Student: The target is an LLM class flavin-dependent oxidoreductase from Clostridia, possibly just one domain of it, and the binder is a nanobody.

Target: MTIKDEIKAKIISKGWTIKDVAAELEKRYNSSYSPENLSNKLRRGTIKYQEVKDIADIIGYKIEWIKKQ

Starting nanobody: QVQLQESGGGLVAAGGSLRLSCAASGNSISDDLLGWYRQAPGKERELVASIAPYGFTDYADSVKGRFTISRDNAKNTVYLAMASLKPEDTAVYYCAALENPVLVLVPEPTSNFDYWGQGTQVTVSS

The predicted pose of the binder on its target:
């Protein structure tokens, strides 16, 4: 939940568009992945953990577990 | 604090299987992120598998489909089932635990585990 909100914010702050992220996902999955599909998943919070991990990698981040302060 | 002790290592032929166990004492690990790392001679220690308190698992690409991490909170123990072993899986395997884990985005991942075991040797002969 929190990670899903964070990834959406990081896409924007790193200067990526949903269109460009979706294009990179298409390359990784070797299958169609529309910007509309991605946008809906981000808005609804239905994006899968593996998808979040892949998006993070595209925009220059990794998903990591850390100790909560 | 938590003390971790690995067991189940040994010599096994290529294609074989092993199951590593890591027993925790001191505190419960039920709310911890648990992981297995390995370090082969001349290489840096690498994450092999991890399991979150809520069930998500993650695996290194090199072991996906062959290794399975699991936990038994009642026994305060984490396991690594290793199948289809290859000579390149030869390494010292370390159990690790991270308290109060939260998932974040970071520019560069670091090893943040609080507790580490002493390691158990796995040797896969060709």
């Amino acid at each position: 939940m929190t990670i899903k909100d964070e990834i959406k914010a990081k896409i924007i702050s790193k200067g990526w568009t949903i269109k460009d992220v979706a294009a990179e996902l298409e390359k990784r999955y070797n299958s169609s992945y529309s910007p509309e599909n991605l946008s809906n998943k981000l808005r609804r919070g239905t994006i899968k953990y593996q998808e979040v991990k892949d998006i993070a990698d595209i925009i220059g981040y990794k998903i990591e577990w850390i100790k909560k302060q | 604090q938590v003390q971790l002790q690995e067991s189940g290592g040994g010599l096994v032929a290529a294609g074989g299987s092993l199951r590593l166990s890591c027993a925790a004492s001191g505190n419960s690990i039920s709310d911890d992120l648990l992981g297995w790392y390995r370090q082969a001679p001349g290489k840096e220690r690498e994450l092999v598998a991890s399991i979150a308190p809520y069930g998500f698992t993650d695996y290194a690409d090199s072991v996906k489909g062959r290794f399975t991490i699991s936990r038994d909170n009642a026994k305060n123990t984490v396991y690594l089932a290793m199948a289809s072993l290859k000579p390149e899986d030869t390494a010292v395997y370390y159990c690790a635990a991270l308290e109060n884990p939260v998932l974040v985005l970071v520019p560069e991942p670091t090893s943040n585990f609080d507790y580490w075991g002493q390691g158990t040797q796995v040797t896969v002969s060709s």

How does it sit?

Tutor: Every structure and change in binding here is a prediction, not a measurement. Numbering runs sequentially along each chain. The binder's CDR3 lies along the target's strand from Lys62 to Lys67, pairing backbone to backbone through Val102, Val104 and Val106. Binder Leu105 reaches the target helix bearing Ile3, Ile7 and Lys10, while binder Leu33, Ala52, Leu98, Pro101 and Leu103 surround the target's Trp65. Salt bridges link binder Asp58 to target Lys53, and binder Glu99 and Asp114 to target Lys67.

Student: Is the L103P variant predicted to be the better binder?

Tutor: Yes, far better, and it becomes the current lead. Leucine touched the target's Ile3, Tyr49, Ile63, Glu64 and Trp65; proline keeps only Ile3 and Trp65. Nearby, binder Val104 gains packing on target Glu64, and binder Leu105's backbone hydrogen-bonds to target Glu6. Proline's rigid ring may preshape the loop for strand pairing.

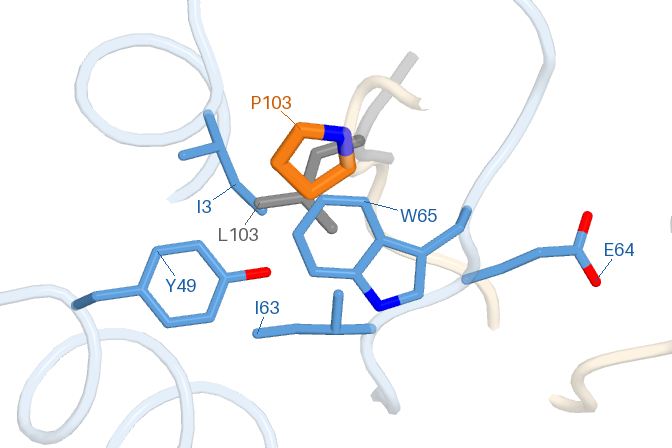
L103P beside target Ile3, Tyr49 and Trp65, with the old side chain gray, the new one orange and target residues blue. Here and below, any dashes link polar atoms that lie close in one sampled model; a bond that most other predictions lack is treated as absent in the text.

Student: Would F56Q/V104D make binding worse or better?

Tutor: Far worse, by prediction. Gln56 in CDR2 still touches the target's Tyr49. Asp104 keeps the backbone pairing but loses valine's packing on target Glu64 and Ile66, and puts a negative charge near target Glu6. Repulsion is a plausible cause, though the two mutations are not separated.

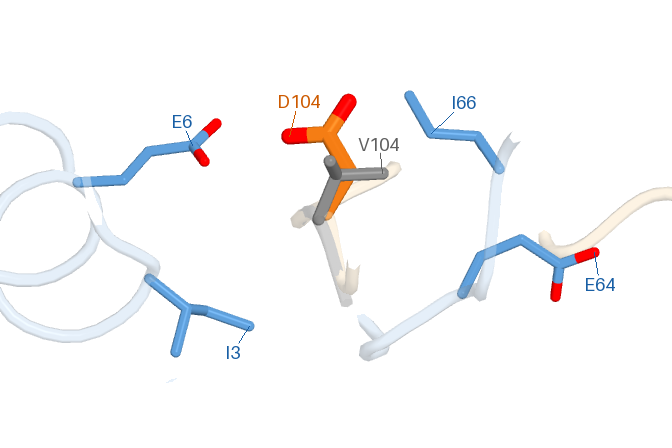
V104D near target Glu6, Glu64 and Ile66.

Student: Does L98W/P103K improve complementarity at the interface?

Tutor: No, predicted binding worsens greatly, and no reliable pose emerges. In the current lead, both positions rest against the target's Trp65. Tryptophan's bulk or lysine's charge might disrupt that nonpolar cluster.

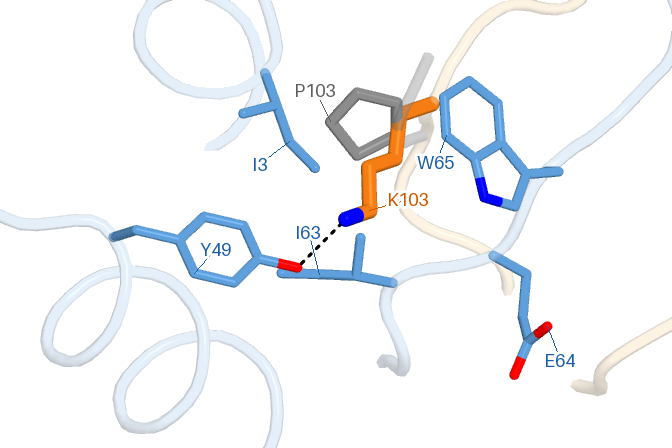
P103K with target Ile3, Tyr49 and Trp65.

Student: Does L105Q/P107K weaken the hold on the target?

Tutor: Yes, the expected hold is much weaker, and the placement is uncertain. Leu105 nestled among the target's Ile3, Ile7 and Tyr61, with Pro107 also on Tyr61. Polar glutamine probably suits that patch poorly, and lysine may be unwelcome near the target's own lysines.

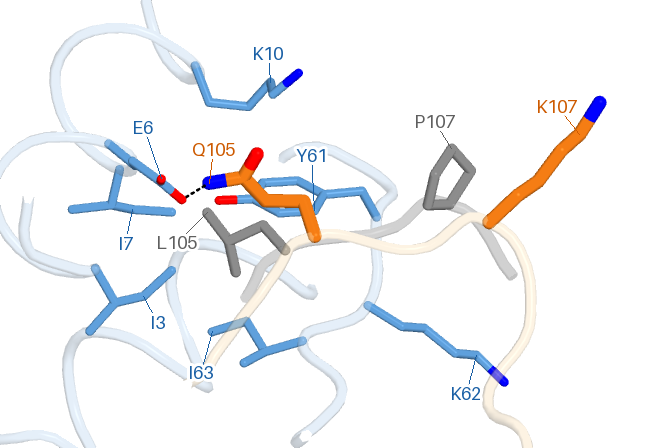
L105Q/P107K with target Ile3, Ile7, Lys10 and Tyr61.

Student: Is N100L/V106L predicted to bind better?

Tutor: No, far worse, with no dependable pose. Asn100 and Val106 mark the ends of the backbone pairing, at the target's Lys68 and Lys62. Leucine could in principle make the same bonds, so those contacts don't explain the loss.

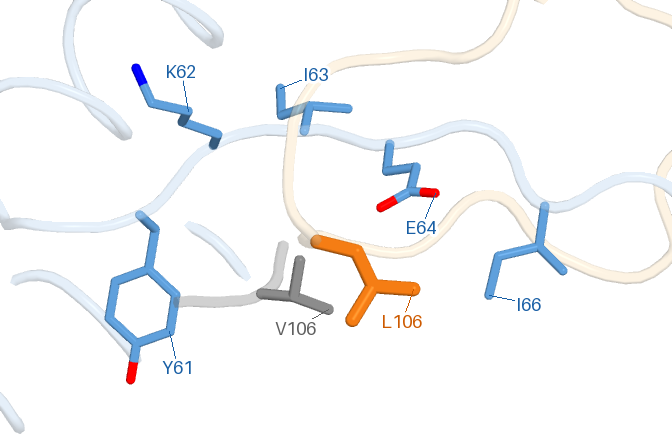
V106L beside target Lys62, Ile63 and Glu64.

Student: Would D58R/N100L hurt or help?

Tutor: It is predicted to hurt badly, and the model cannot settle on a pose. Arginine replaces the acid that paired with the target's Lys53, inviting repulsion. But N100L appears in both this design and the previous one, so it could be responsible instead.

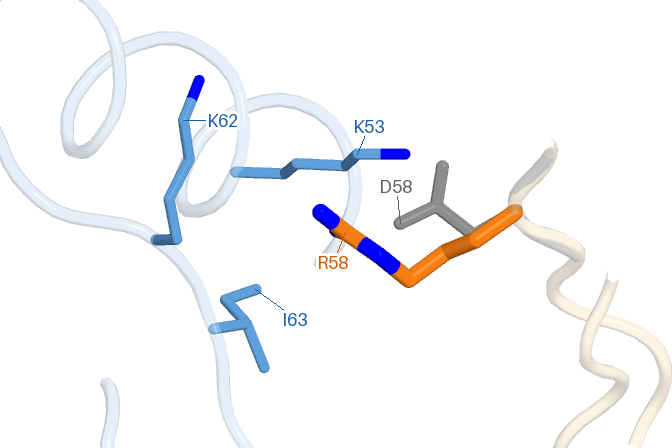
D58R laid onto the earlier design's pose, near target Lys53.

Student: Does D58N/T110I improve the fit?

Tutor: No, computed binding is about the same, so the current lead stays. Asn58 trades the salt bridge with target Lys53 for a hydrogen bond, and Ile110 trades threonine's hydrogen bonds with target Glu64 for packing. Both exchanges seem tolerable, unless their effects cancel.

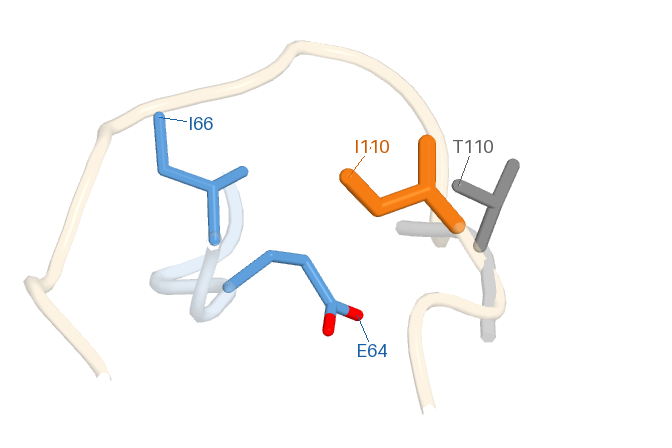
T110I beside target Glu64 and Ile66.

Student: Does L33F/P107E loosen the hold?

Tutor: No, the predicted hold is firmer, and this becomes the current lead. Phe33 in CDR1 takes over leucine's contact with the target's Trp65, offering one aromatic ring to another. Glu107 still lies against target Tyr61 and adds a salt bridge to target Lys14. Either could contribute, even as binder Asn112 loses its hydrogen bonds to the target.

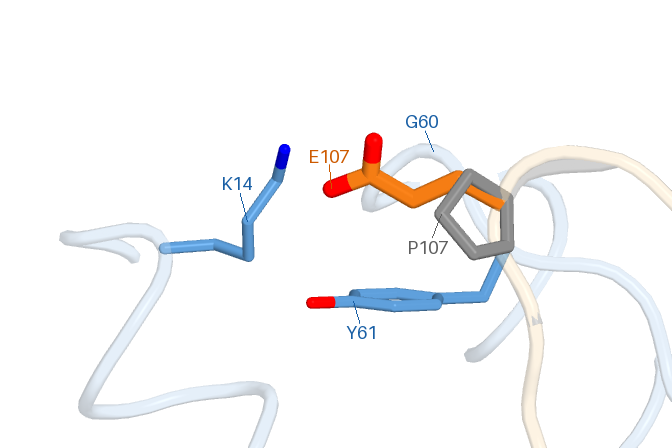
P107E with target Lys14, Gly60 and Tyr61.

Student: Is F56H/S111Y predicted to be the better binder?

Tutor: Yes, and both mutations join the current lead. His56 keeps a ring against the target's Tyr49. Ser111 had no consistent contact, whereas Tyr111 leans on target Glu64 and hydrogen-bonds to it through its own backbone. That added contact may help, but neither mutation is seen alone.

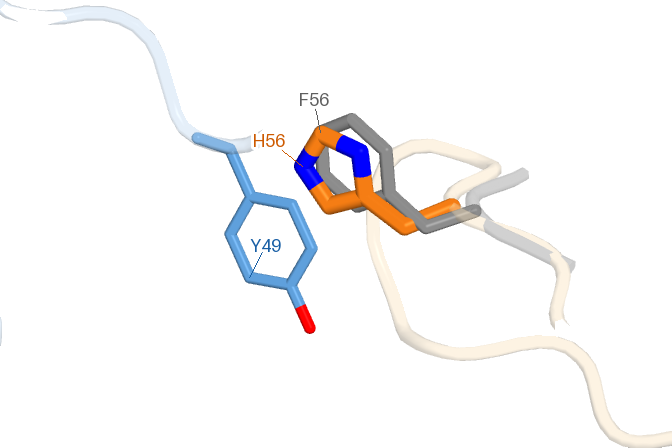
F56H beside target Tyr49.

Student: Would V102T/T110R make binding worse or better?

Tutor: Neither, in the prediction. Threonine is shaped like valine and preserves the backbone pairing with target Ile66 and the packing on Ile66 and Lys68. Arg110 keeps the backbone hydrogen bond to target Glu64 but forms no salt bridge.

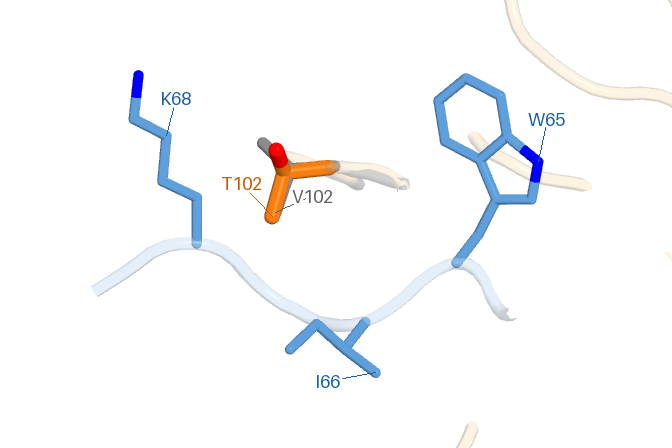
V102T with target Trp65, Ile66 and Lys68.

Student: Does V102T/N112K improve complementarity?

Tutor: No, modelled binding is essentially unchanged. Thr102 again reproduces valine's contacts. Asn112 has no lasting contact in the current lead, and lysine only grazes the target's Glu64.

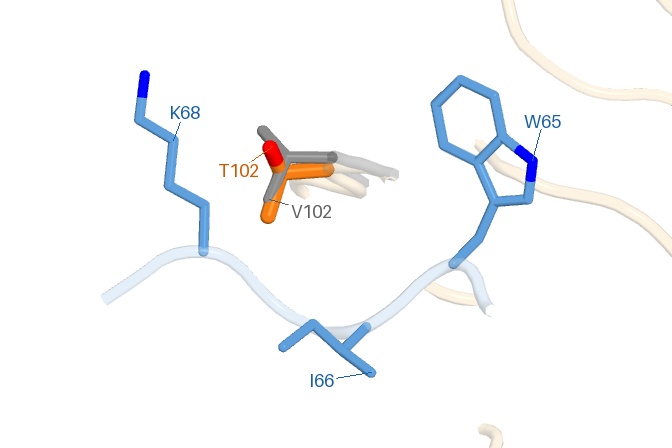
V102T beside target Ile66 and Lys68.

Student: Does L98E/E99D reduce the hold?

Tutor: Yes, the predicted hold is reduced. Glu98 still touches the target's Ile66 and Lys67, but Asp99 loses glutamate's salt bridge to Lys67, perhaps because it is too short. Binder Asn100 also loses its backbone bond to target Lys68, suggesting that this end of the pairing loosens.

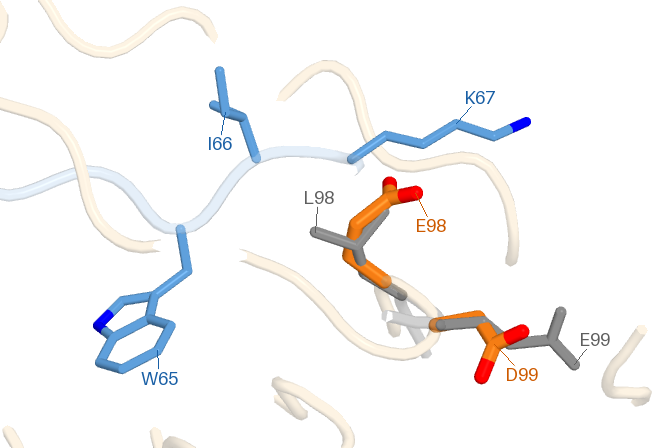
L98E/E99D with target Trp65, Ile66 and Lys67.

Student: Is V102L/P103F predicted to bind better?

Tutor: No, far worse. Phe103 reaches beyond proline's contacts to the target's Tyr49, Val52 and Ile63. Yet Leu102 loses valine's packing on target Ile66, and binder Leu105 slips off target Ile3 and Ile63. The larger side chains may push the loop out of position.

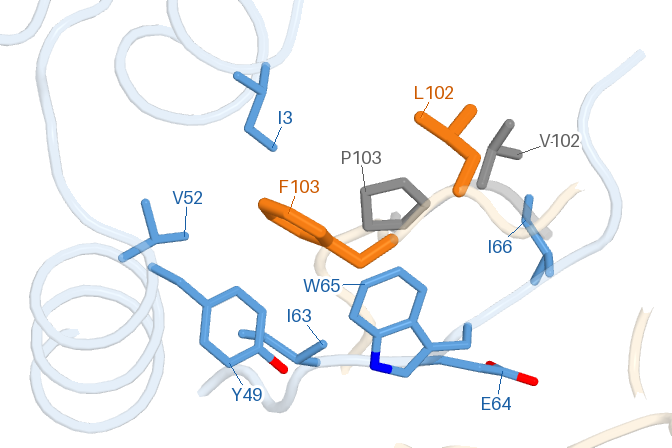
V102L/P103F with target Ile3, Tyr49, Val52, Trp65 and Ile66.

Student: Would V102T alone be worse or better?

Tutor: Neither; its predicted binding is comparable. Contacts with target Ile66 and Lys68 persist, so this position seems to accept a hydroxyl when the small, branched shape is kept.

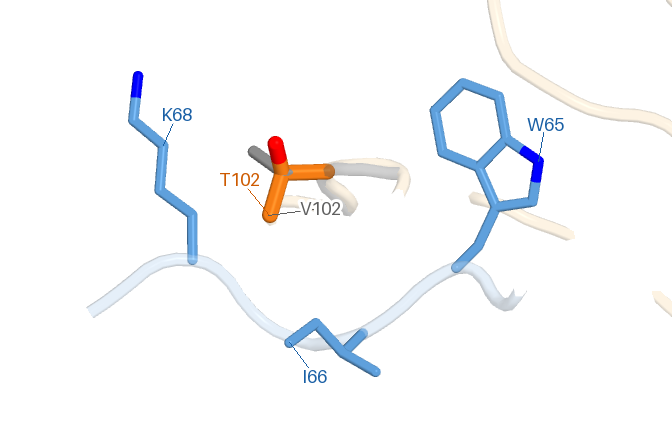
V102T against target Trp65, Ile66 and Lys68.

Student: Does F33Y/L98K improve the interface?

Tutor: No, computed binding worsens sharply. Tyr33 stays on the target's Trp65, and Lys98 keeps leucine's contacts while adding a hydrogen bond to Trp65's backbone. However, binder Asp114 loses its salt bridge to target Lys67. A new positive charge beside that lysine may be the problem, though tyrosine's hydroxyl cannot be ruled out.

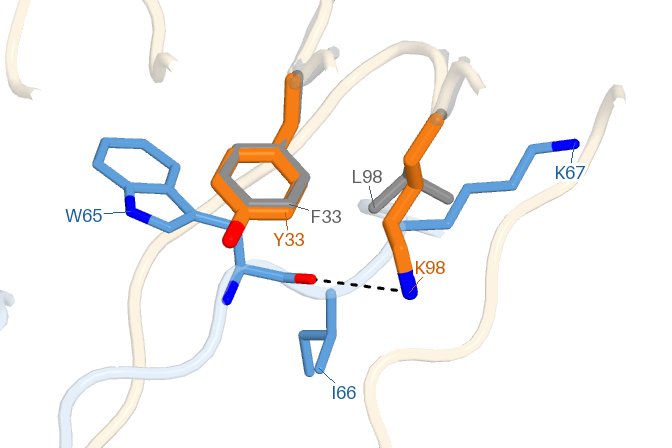
F33Y/L98K with target Trp65, Ile66 and Lys67.

Student: Does V102H/P109V weaken the hold?

Tutor: Yes, a weaker hold is expected. Val109 keeps proline's contacts with the target's Lys62 and Glu64. His102 retains the backbone bond but, like leucine, gives up packing on target Ile66. That fits a preference for compact side chains at 102, although losing Pro109's rigidity could also matter.

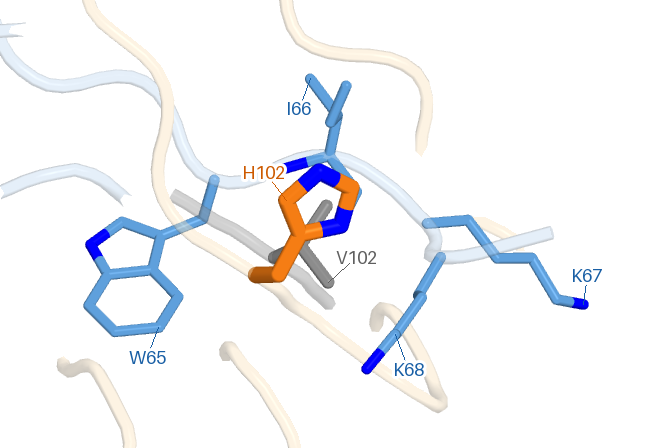
V102H near target Trp65, Ile66 and Lys68.

Student: Is N112K by itself predicted to be better?

Tutor: No, comparable. Where asparagine made no regular contact, lysine merely brushes the target's Glu64, apparently too fleetingly for the opposite charges to help.

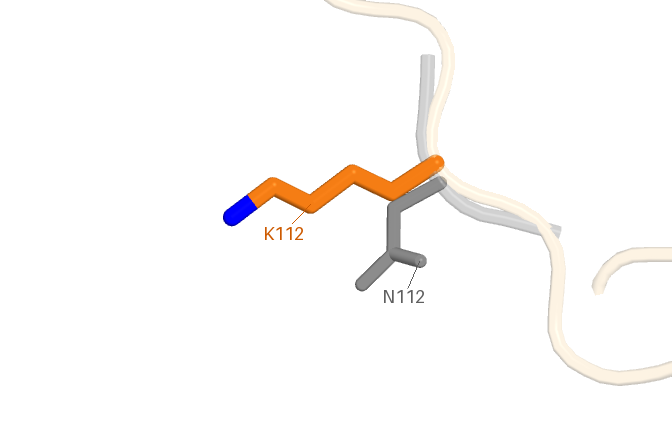
N112K, with no target residue close enough to be drawn.

Student: Which design is best overall?

Tutor: The one carrying L33F/F56H/L103P/P107E/S111Y. It is predicted to bind far better than the start, with a confidently modelled interface.

Final nanobody: QVQLQESGGGLVAAGGSLRLSCAASGNSISDDFLGWYRQAPGKERELVASIAPYGHTDYADSVKGRFTISRDNAKNTVYLAMASLKPEDTAVYYCAALENPVPVLVEEPTYNFDYWGQGTQVTVSS

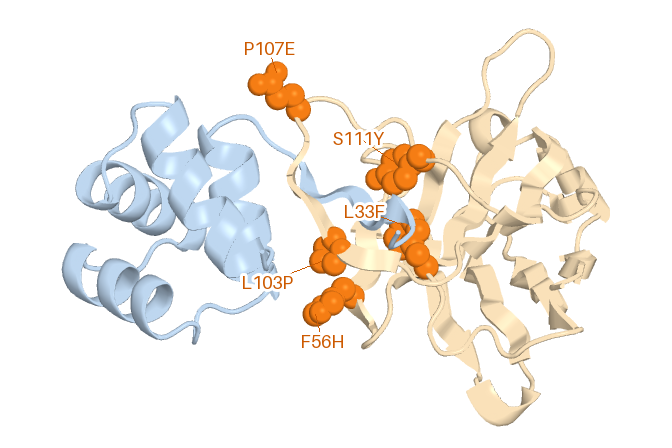
The whole final complex, with the target pale blue, the binder pale orange and the side chains that differ from the start as orange spheres.

Student: What does this target want from a binder?

Tutor: The predictions favor a CDR3 that pairs with the target's exposed strand. On the binder, that means a small, branched valine or threonine at 102, valine at 104 and 106, and above all proline at 103, the only gain traced to a single mutation. Leu105 should stay against the target's helix, Leu98 against its Ile66 and Lys67, and Phe33 against its Trp65.

Around that core, the best design places acids opposite target lysines: Glu107 at Lys14, Glu99 and Asp114 at Lys67, and Asp58 at Lys53, where asparagine also seems acceptable. Rings at binder 56 and 111 cover target Tyr49 and Glu64, while binder 110 and 112 look tolerant.

The predictions discourage bulk at binder 102 and 103, bulk or charge at 98, a shorter acid at 99, leucine at 100, an acid at 104, a polar residue at 105, and positive charges facing the target's lysines. Those warnings come from paired mutations, so each remains an inference.